A minibinder against a transhydrogenase alpha subunit-like protein

We begin with a helical minibinder of 91 residues, which lies with its first helix across the surface loops of an NAD/NADP transhydrogenase alpha subunit-like protein from Azospirillaceae. Nothing here has been tested at the bench: the structures, like every effect on binding, are a model's predictions.

The target sequence: MLDFRTHDDSMGQSTPTIEPSDSRHVIALAAGVPKVATVPTGARRVLISATADVWLQYGAAAALPTGDVLTGSAPELNPSARMVKGIPSLGLVSATECLVNLCFYG

The starting binder: SNAENSLRAYASSFAFLARNTDDPEKRRAFRRAARRLRRILARGDERLMRRADRLFQRLERRFERENGPDGGSKEDMYRMARAFMDFARRQ

Modelled complex:
């Protein structure tokens, strides 16, 4: 699994570019049907994108929110990138049929 | 992941599906499953919650083996709702 590295410019400053992941997954979601994706062994970071709004939960199944969730444990809407070291799974759910792309890095 | 979070996710999903399913039989099954899960969660019966969560995990694995890339469909959720209600009656 490729390491998540930024690349330096000619002045030694880190740029916003990274290499494509060699551990890319697509998960199909039916509207309202949750899925749990396994985080691959050795993964430390993930890039996340989807064709519709997606709720993510870390280490558990994701629940579609129906109102206020003020406990601090709410699922996250449309995260783009997260550290996942020590997290065994990502819970996914959407109110809309869609595809979720997960790109893992070491 | 704990059993309580898993059951809350399924209860929310069954409730969503009940509101978004035209078939009366499936709609009733989803509604009944959501309602029963909410009762289990409200009572806080940890042993029953863990048993229900294990049932859902077993069914997900079974449906994935049977359906392959088509797994995780609304039809699988209907089958899950019915199996859960059978399980709940035996408790």
């Amino acid at each position: 699994m490729l390491d998540f590295r930024t690349h330096d410019d000619s002045m030694g400053q880190s740029t916003p570019t990274i290499e494509p992941s060699d551990s890319r997954h697509v998960i199909a979601l039916a509207a309202g049907v949750p899925k749990v994706a396994t985080v691959p062994t050795g993964a430390r970071r993930v890039l996340i994108s989807a064709t519709a709004d997606v709720w993510l939960q870390y280490g558990a199944a994701a629940a579609l929110p129906t109102g206020d969730v003020l406990t601090g444990s709410a699922p996250e809407l449309n995260p783009s990138a997260r550290m996942v070291k020590g997290i065994p799974s990502l819970g996914l759910v959407s109110a809309t049929e869609c595809l979720v792309n997960l790109c893992f890095y070491g | 992941s704990n059993a309580e979070n898993s059951l809350r996710a399924y209860a929310s999903s069954f409730a969503f599906l009940a509101r978004n399913t035209d078939d009366p039989e499936k709609r009733r099954a989803f509604r009944r499953a959501a309602r029963r899960l909410r009762r289990i969660l409200a009572r806080g019966d940890e042993r029953l919650m863990r048993r229900a969560d294990r049932l859902f995990q077993r069914l997900e694995r079974r449906f994935e083996r049977e359906n392959g890339p088509d797994g995780g469909s609304k039809e699988d959720m209907y089958r899950m709702a019915r199996a859960f209600m059978d399980f709940a009656r035996r408790q």

Along the binder's first helix, Asn5 rests on target Ala60, and Ala9 on target Ala61, Ala62 and Ala63. Binder Ser12 and Ser13 hydrogen-bond to the target backbone at Leu64 and Gly32, respectively. Tyr10 and Ser13 lie against the target's Pro34, while Phe16 settles among its Ala31, Gly32, Leu64 and Ala95. Further along the binder, the loop residue Gly71 makes a backbone hydrogen bond to target Lys35, and Met77, in the fourth helix, covers target Val33 and Pro34. Each design makes one substitution in the current lead, the best binder so far, and is compared with it.

We first change Ser6 to Thr, in the first helix, and this is predicted to boost binding. Both side chains only graze target Ala61, although binder Ser12 now also nestles against target Leu64. Threonine keeps the hydroxyl and adds a methyl group, which may help the helix settle, but the contacts at position 6 do not explain the gain. This design becomes the current lead.

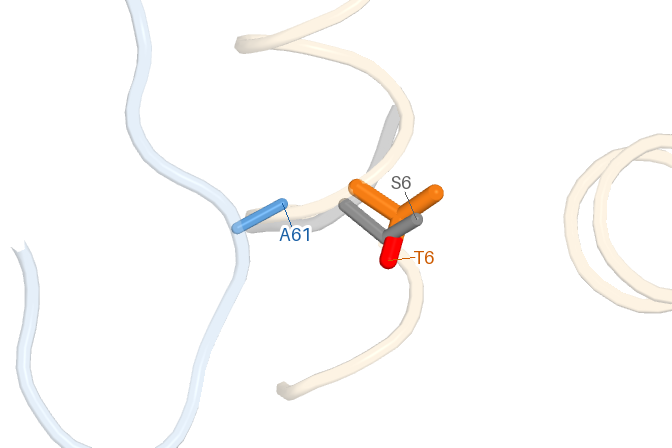
Ser6 to Thr beside target Ala61, with the old side chain in gray, the new one in orange and the target in blue. Throughout, dashed lines are the polar contacts of just the one model drawn; a bond that most other predictions lack is treated as absent in the text.

Next comes Phe16 to Trp, and predicted affinity is far lower. The phenyl ring sits among target Ala31, Gly32, Leu64 and Ala95, whereas with tryptophan the model finds no reliable placement for the binder. Both residues are aromatic, so the larger ring may simply be a poor fit for this patch.

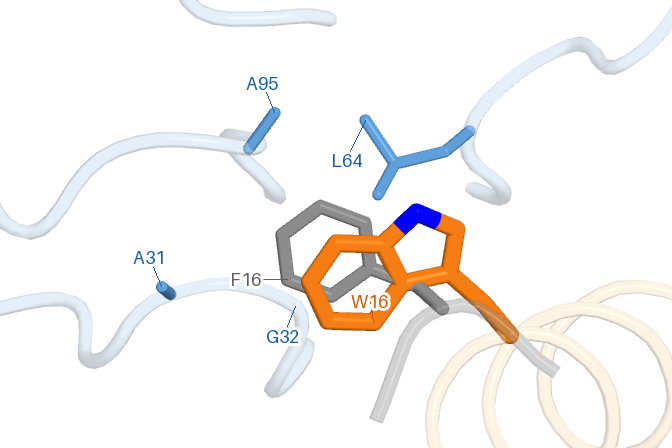
Phe16 to Trp, with target Ala31, Gly32, Leu64 and Ala95.

Ser73 to Tyr, in the loop before the binder's fourth helix, is expected to hurt badly. Serine just brushes target Val33, and the tyrosine design has no dependable bound arrangement. One possibility is that the loop runs too close to the target to take a large ring.

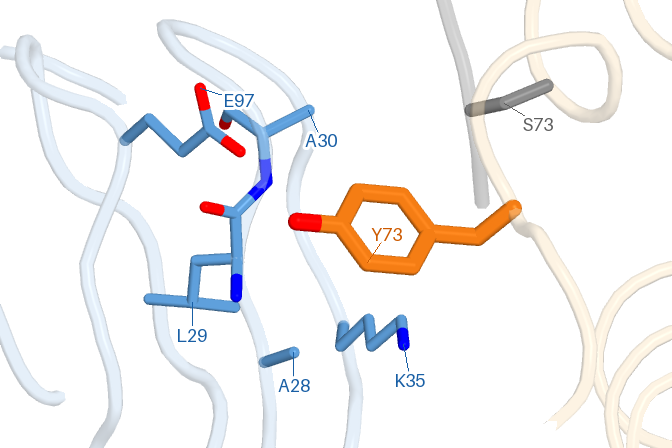
Ser73 to Tyr, with target Ala28, Leu29, Ala30, Lys35 and Glu97.

For Ala9 to Phe, the predicted effect is strongly negative. In the current lead, the alanine's methyl group fits against target Ala61 and Ala63. With phenylalanine, the binder's position becomes uncertain, probably because a ring here would hold the first helix away from the target. We keep alanine.

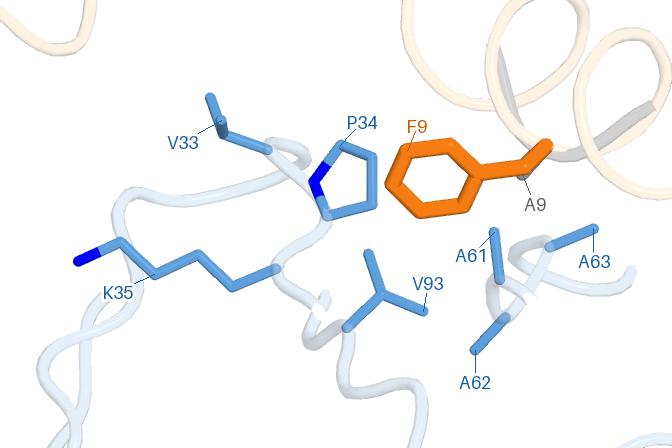
Ala9 to Phe, laid onto the earlier design's pose, with target Pro34, Ala61, Ala62 and Ala63 among the residues drawn.

Back in the binder's loop, Gly72 to Tyr is predicted to be very harmful. Glycine skims target Ala30, Val33 and Lys35, and with tyrosine no convincing complex emerges. Glycine takes up little room and allows backbone bends that other residues resist, and either property could matter here.

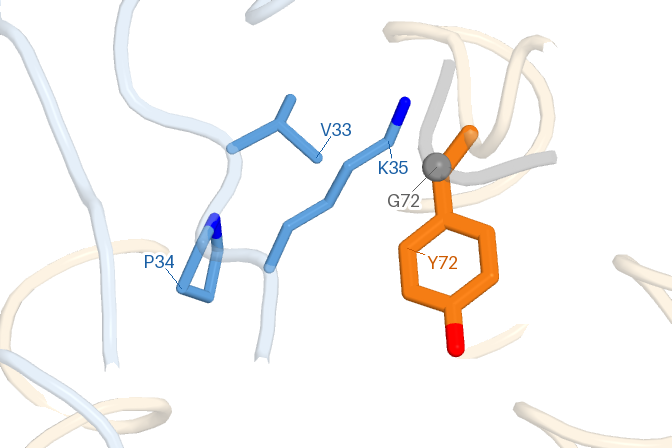
Gly72 to Tyr, with target Val33, Pro34 and Lys35.

Phe16 to Arg is predicted to diminish binding sharply. The model can no longer place the binder with any certainty. The target patch around Leu64 and Ala95 is nonpolar, and a flexible, charged side chain is likely a poor replacement for the flat ring that covers it.

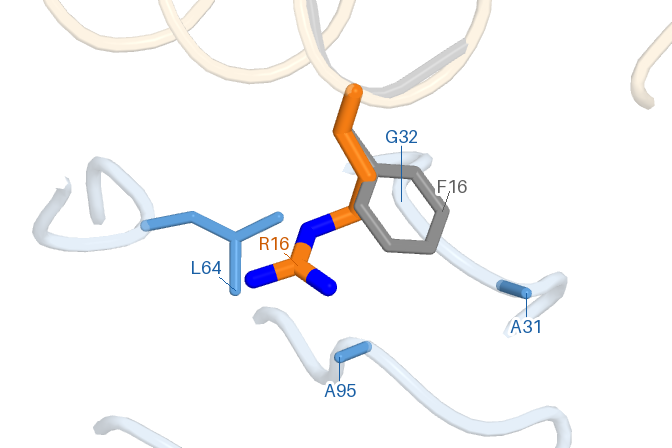
Phe16 to Arg, laid onto the earlier design's pose, with target Ala31, Gly32, Leu64 and Ala95.

With Gly72 to Leu, predicted affinity is much lower. Glycine's light touch on target Ala30, Val33 and Lys35 again gives way to an unresolved binding position. Leucine might seem a natural partner for a valine, but its failure alongside tyrosine suggests that space or loop shape matters more than hydrophobicity.

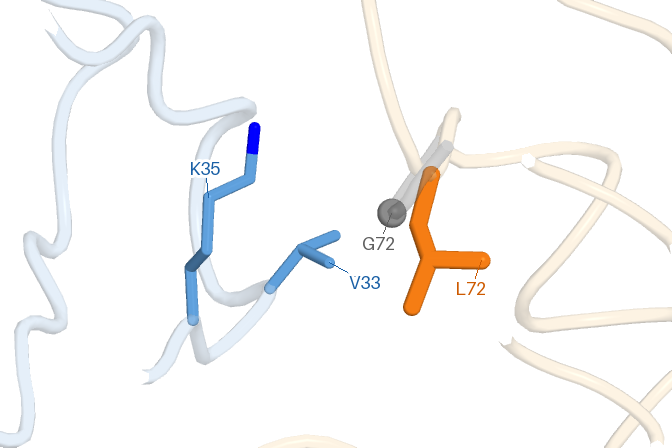
Gly72 to Leu, with target Val33 and Lys35.

Now take Phe16 to Thr, which is expected to hurt a great deal. This design, too, lacks a trustworthy placement. Threonine is probably too short and polar to span the target surface from Ala31 to Leu64. A larger ring, a charged chain and a small side chain all fare poorly, which suggests that the patch needs both phenylalanine's shape and its nonpolar character.

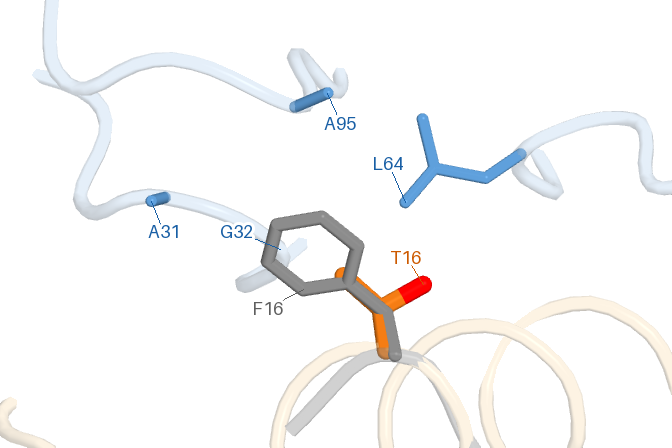
Phe16 to Thr, laid onto the earlier design's pose, with target Ala31, Gly32, Leu64 and Ala95.

In the binder's third helix, Glu60 to Gln is predicted to be helpful. Glutamate has no consistent contact with the target, while glutamine just reaches target Val36. Elsewhere, binder Asn2 gains a hydrogen bond to the backbone of target Gly59 and leans on Gly59 and Ala60. Binder Asn5 leaves target Ala60, and Ser12 loses its side-by-side fit with target Leu64.

A neutral amide is easier to bring near a nonpolar residue than a carboxylate, and it can donate a hydrogen bond. That may be the advantage, though the shifts along the first helix could also contribute. The current lead now carries Thr6 and Gln60.

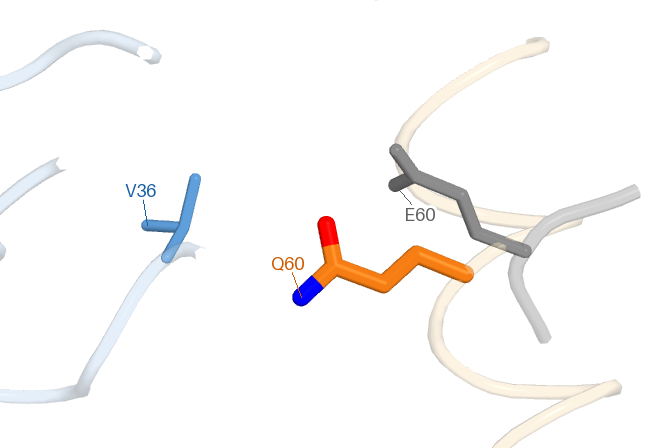
Glu60 to Gln, with target Val36.

The predicted effect of Tyr10 to Asn is large and negative. Tyrosine lies against target Pro34, which asparagine scarcely reaches. Binder Asn2 also loses its hold on target Gly59 and Ala60, while Asn5 returns to Ala60. Aromatic rings pair well with proline, and the small amide presumably cannot replace that broad contact.

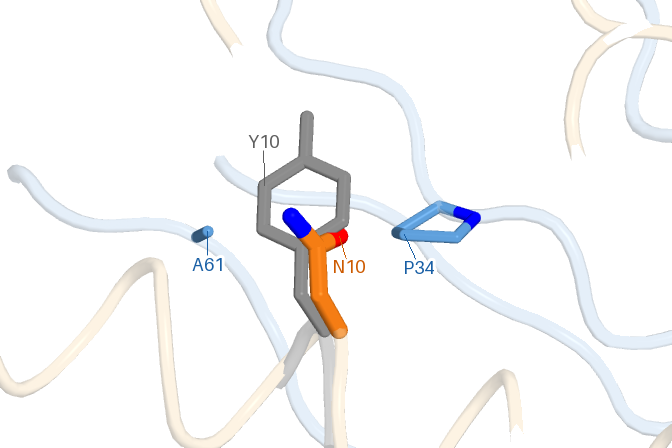
Tyr10 to Asn, with target Pro34 and Ala61.

Gly72 to Ser is predicted to diminish binding. Serine keeps none of glycine's light contacts consistently, and although binder Ser73 moves onto target Val33, the backbone hydrogen bond from Gly71 to target Lys35 disappears. The setback is milder than with tyrosine or leucine, but even a small side chain seems to disturb this loop. Glycine stays.

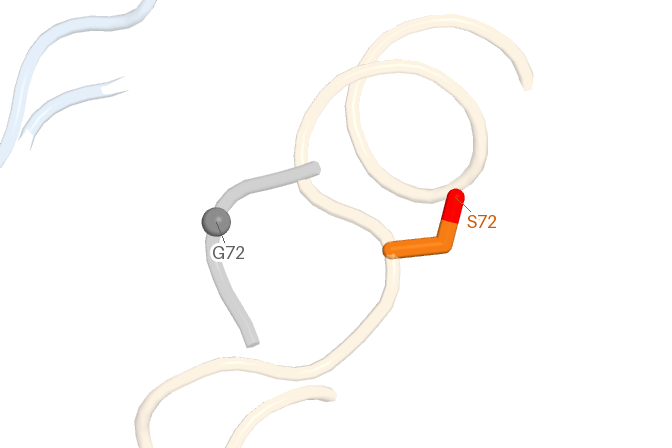
Gly72 to Ser, with the old binder laid onto the new pose and no target residue near enough to be drawn.

When we change Thr6 to Tyr, predicted affinity is far lower. In the current lead, threonine both rests on target Ala61 and hydrogen-bonds to its backbone. Tyrosine keeps the contact but loses the bond, and the whole binder shifts. Ala9 gains target Pro34 and leaves Ala62, Asn2 no longer sits snugly on target Gly59, and Gly71 loses its bond to target Lys35. The position appears to suit a hydroxyl held close to the helix, and tyrosine's is much farther out.

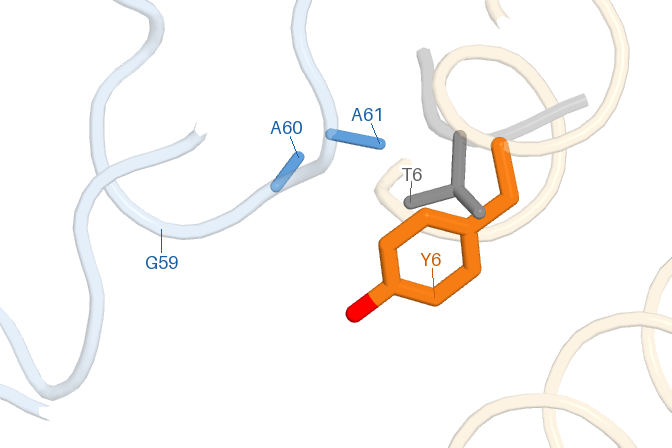
Thr6 to Tyr, with target Gly59, Ala60 and Ala61.

At the start of the same helix, Asn2 to Leu is expected to hurt. Asparagine hydrogen-bonds to the backbone of target Gly59 and lies against Gly59 and Ala60, whereas leucine only grazes Gly59. Binder Asn5 regains target Ala60, but Thr6 loses its hold on Ala61, and Ala9 its contact with Ala62. Leucine's side chain cannot hydrogen-bond, so the likely cost is an anchor for this end of the helix.

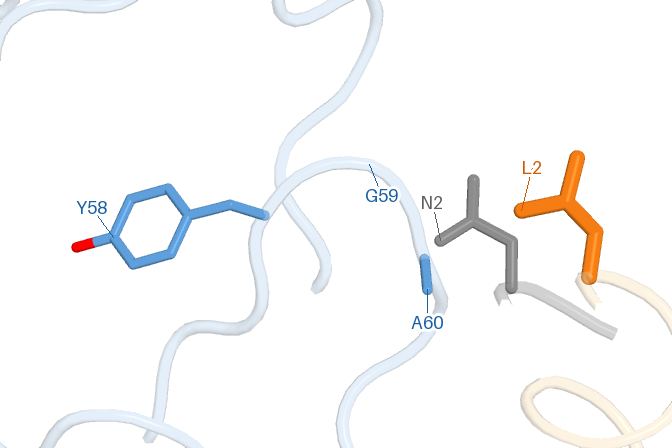
Asn2 to Leu, with target Tyr58, Gly59 and Ala60.

For Gly71 to Ser, in the binder's loop, the predicted effect is positive. Both residues make the same backbone hydrogen bond to target Lys35, so the contacts offer no explanation. Serine may steady the loop by limiting its flexibility. Ser71 joins Thr6 and Gln60 in the current lead.

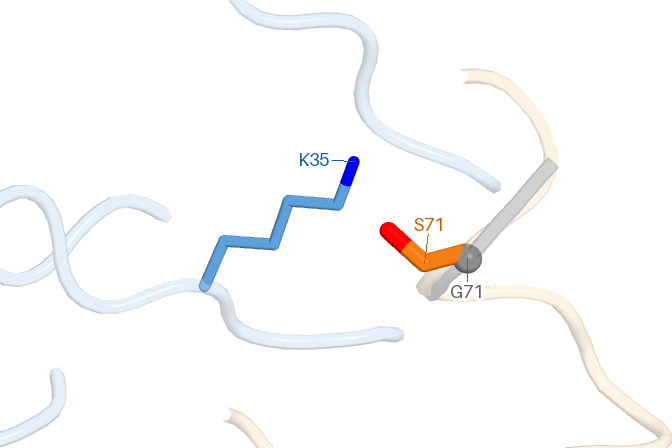
Gly71 to Ser, with target Lys35.

Ala9 to Ile is predicted to be severely harmful. Alanine fits closely against target Ala61, Ala62 and Ala63, and with isoleucine the model cannot settle on a bound position. Since phenylalanine does the same, the simplest reading is that there is little room here beyond a methyl group.

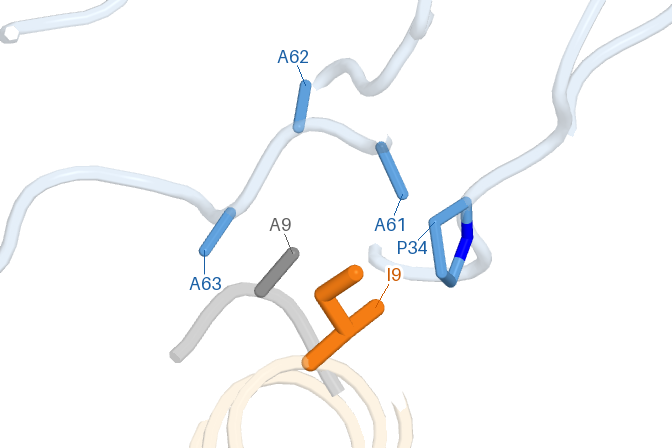
Ala9 to Ile, with target Pro34, Ala61, Ala62 and Ala63.

With Lys74 to Pro, at the start of the binder's fourth helix, predicted affinity is lower. Lysine lightly touches target Val33, while proline sits against target Ala30. However, binder Asn2 loses contact with target Ala60, and Gln60 loses the hydrogen bond that it makes to the backbone of target Val36 in the current lead. Proline's rigid ring may nudge the binder enough to trade those interactions for a local one. We keep lysine.

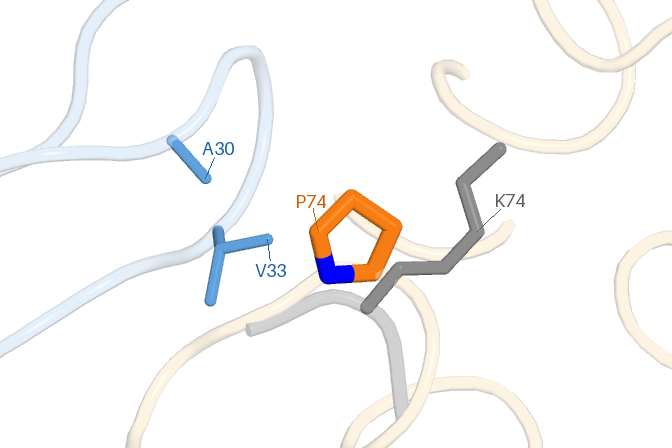
Lys74 to Pro, with target Ala30 and Val33.

Ser71 to Arg is predicted to diminish binding greatly. The backbone hydrogen bond to target Lys35 survives, but arginine brings a positive charge close to that lysine's own. Glycine and serine are both small and uncharged, so repulsion is the likely cause, perhaps with added bulk contributing. Serine stays.

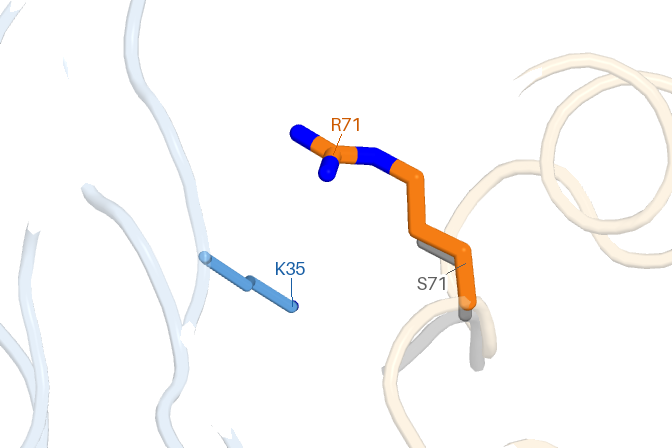
Ser71 to Arg, with target Lys35.

The best design overall therefore carries Ser6 to Thr, Glu60 to Gln and Gly71 to Ser. Its predicted affinity is far higher than the starting binder's, and the model is confident about its interface.

Its sequence: SNAENTLRAYASSFAFLARNTDDPEKRRAFRRAARRLRRILARGDERLMRRADRLFQRLQRRFERENGPDSGSKEDMYRMARAFMDFARRQ

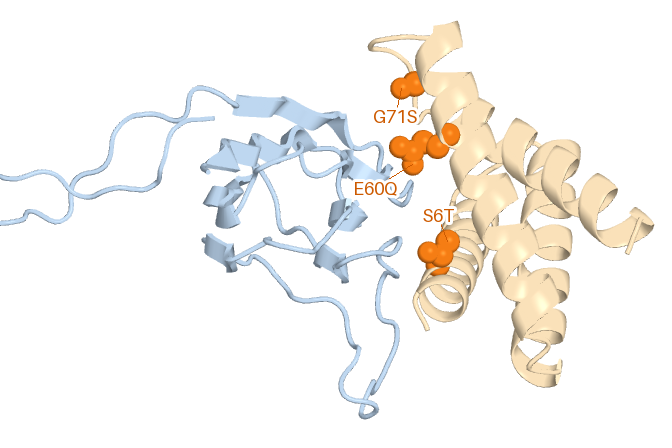
The whole final complex, with the target in pale blue, the binder in pale orange and the side chains that differ from the start as orange spheres.

So what does this target want? The predictions favor a first helix that lies close to its loops, with short polar side chains bonding to exposed backbone: binder Asn2 to target Gly59, Thr6 to Ala61, Ser12 to Leu64 and Ser13 to Gly32. They favor a tiny Ala9 against the target's run of alanines, an aromatic Tyr10 on its Pro34, and phenylalanine at position 16 on the patch around its Leu64 and Ala95. Binder Leu17 and Met77 add nonpolar cover over target Val33, though they, like Ser12 and Ser13, are never varied here.

Beyond that helix, the predictions favor a neutral Gln60 bonding to the backbone of target Val36, and a compact loop with Ser71 beside target Lys35 and glycine at position 72. They argue against bulky side chains at binder positions 6, 9, 72 and 73, leucine at 2, proline at 74, the loss of either ring at 10 or 16, a larger ring at 16, and a positive charge next to the target's Lys35.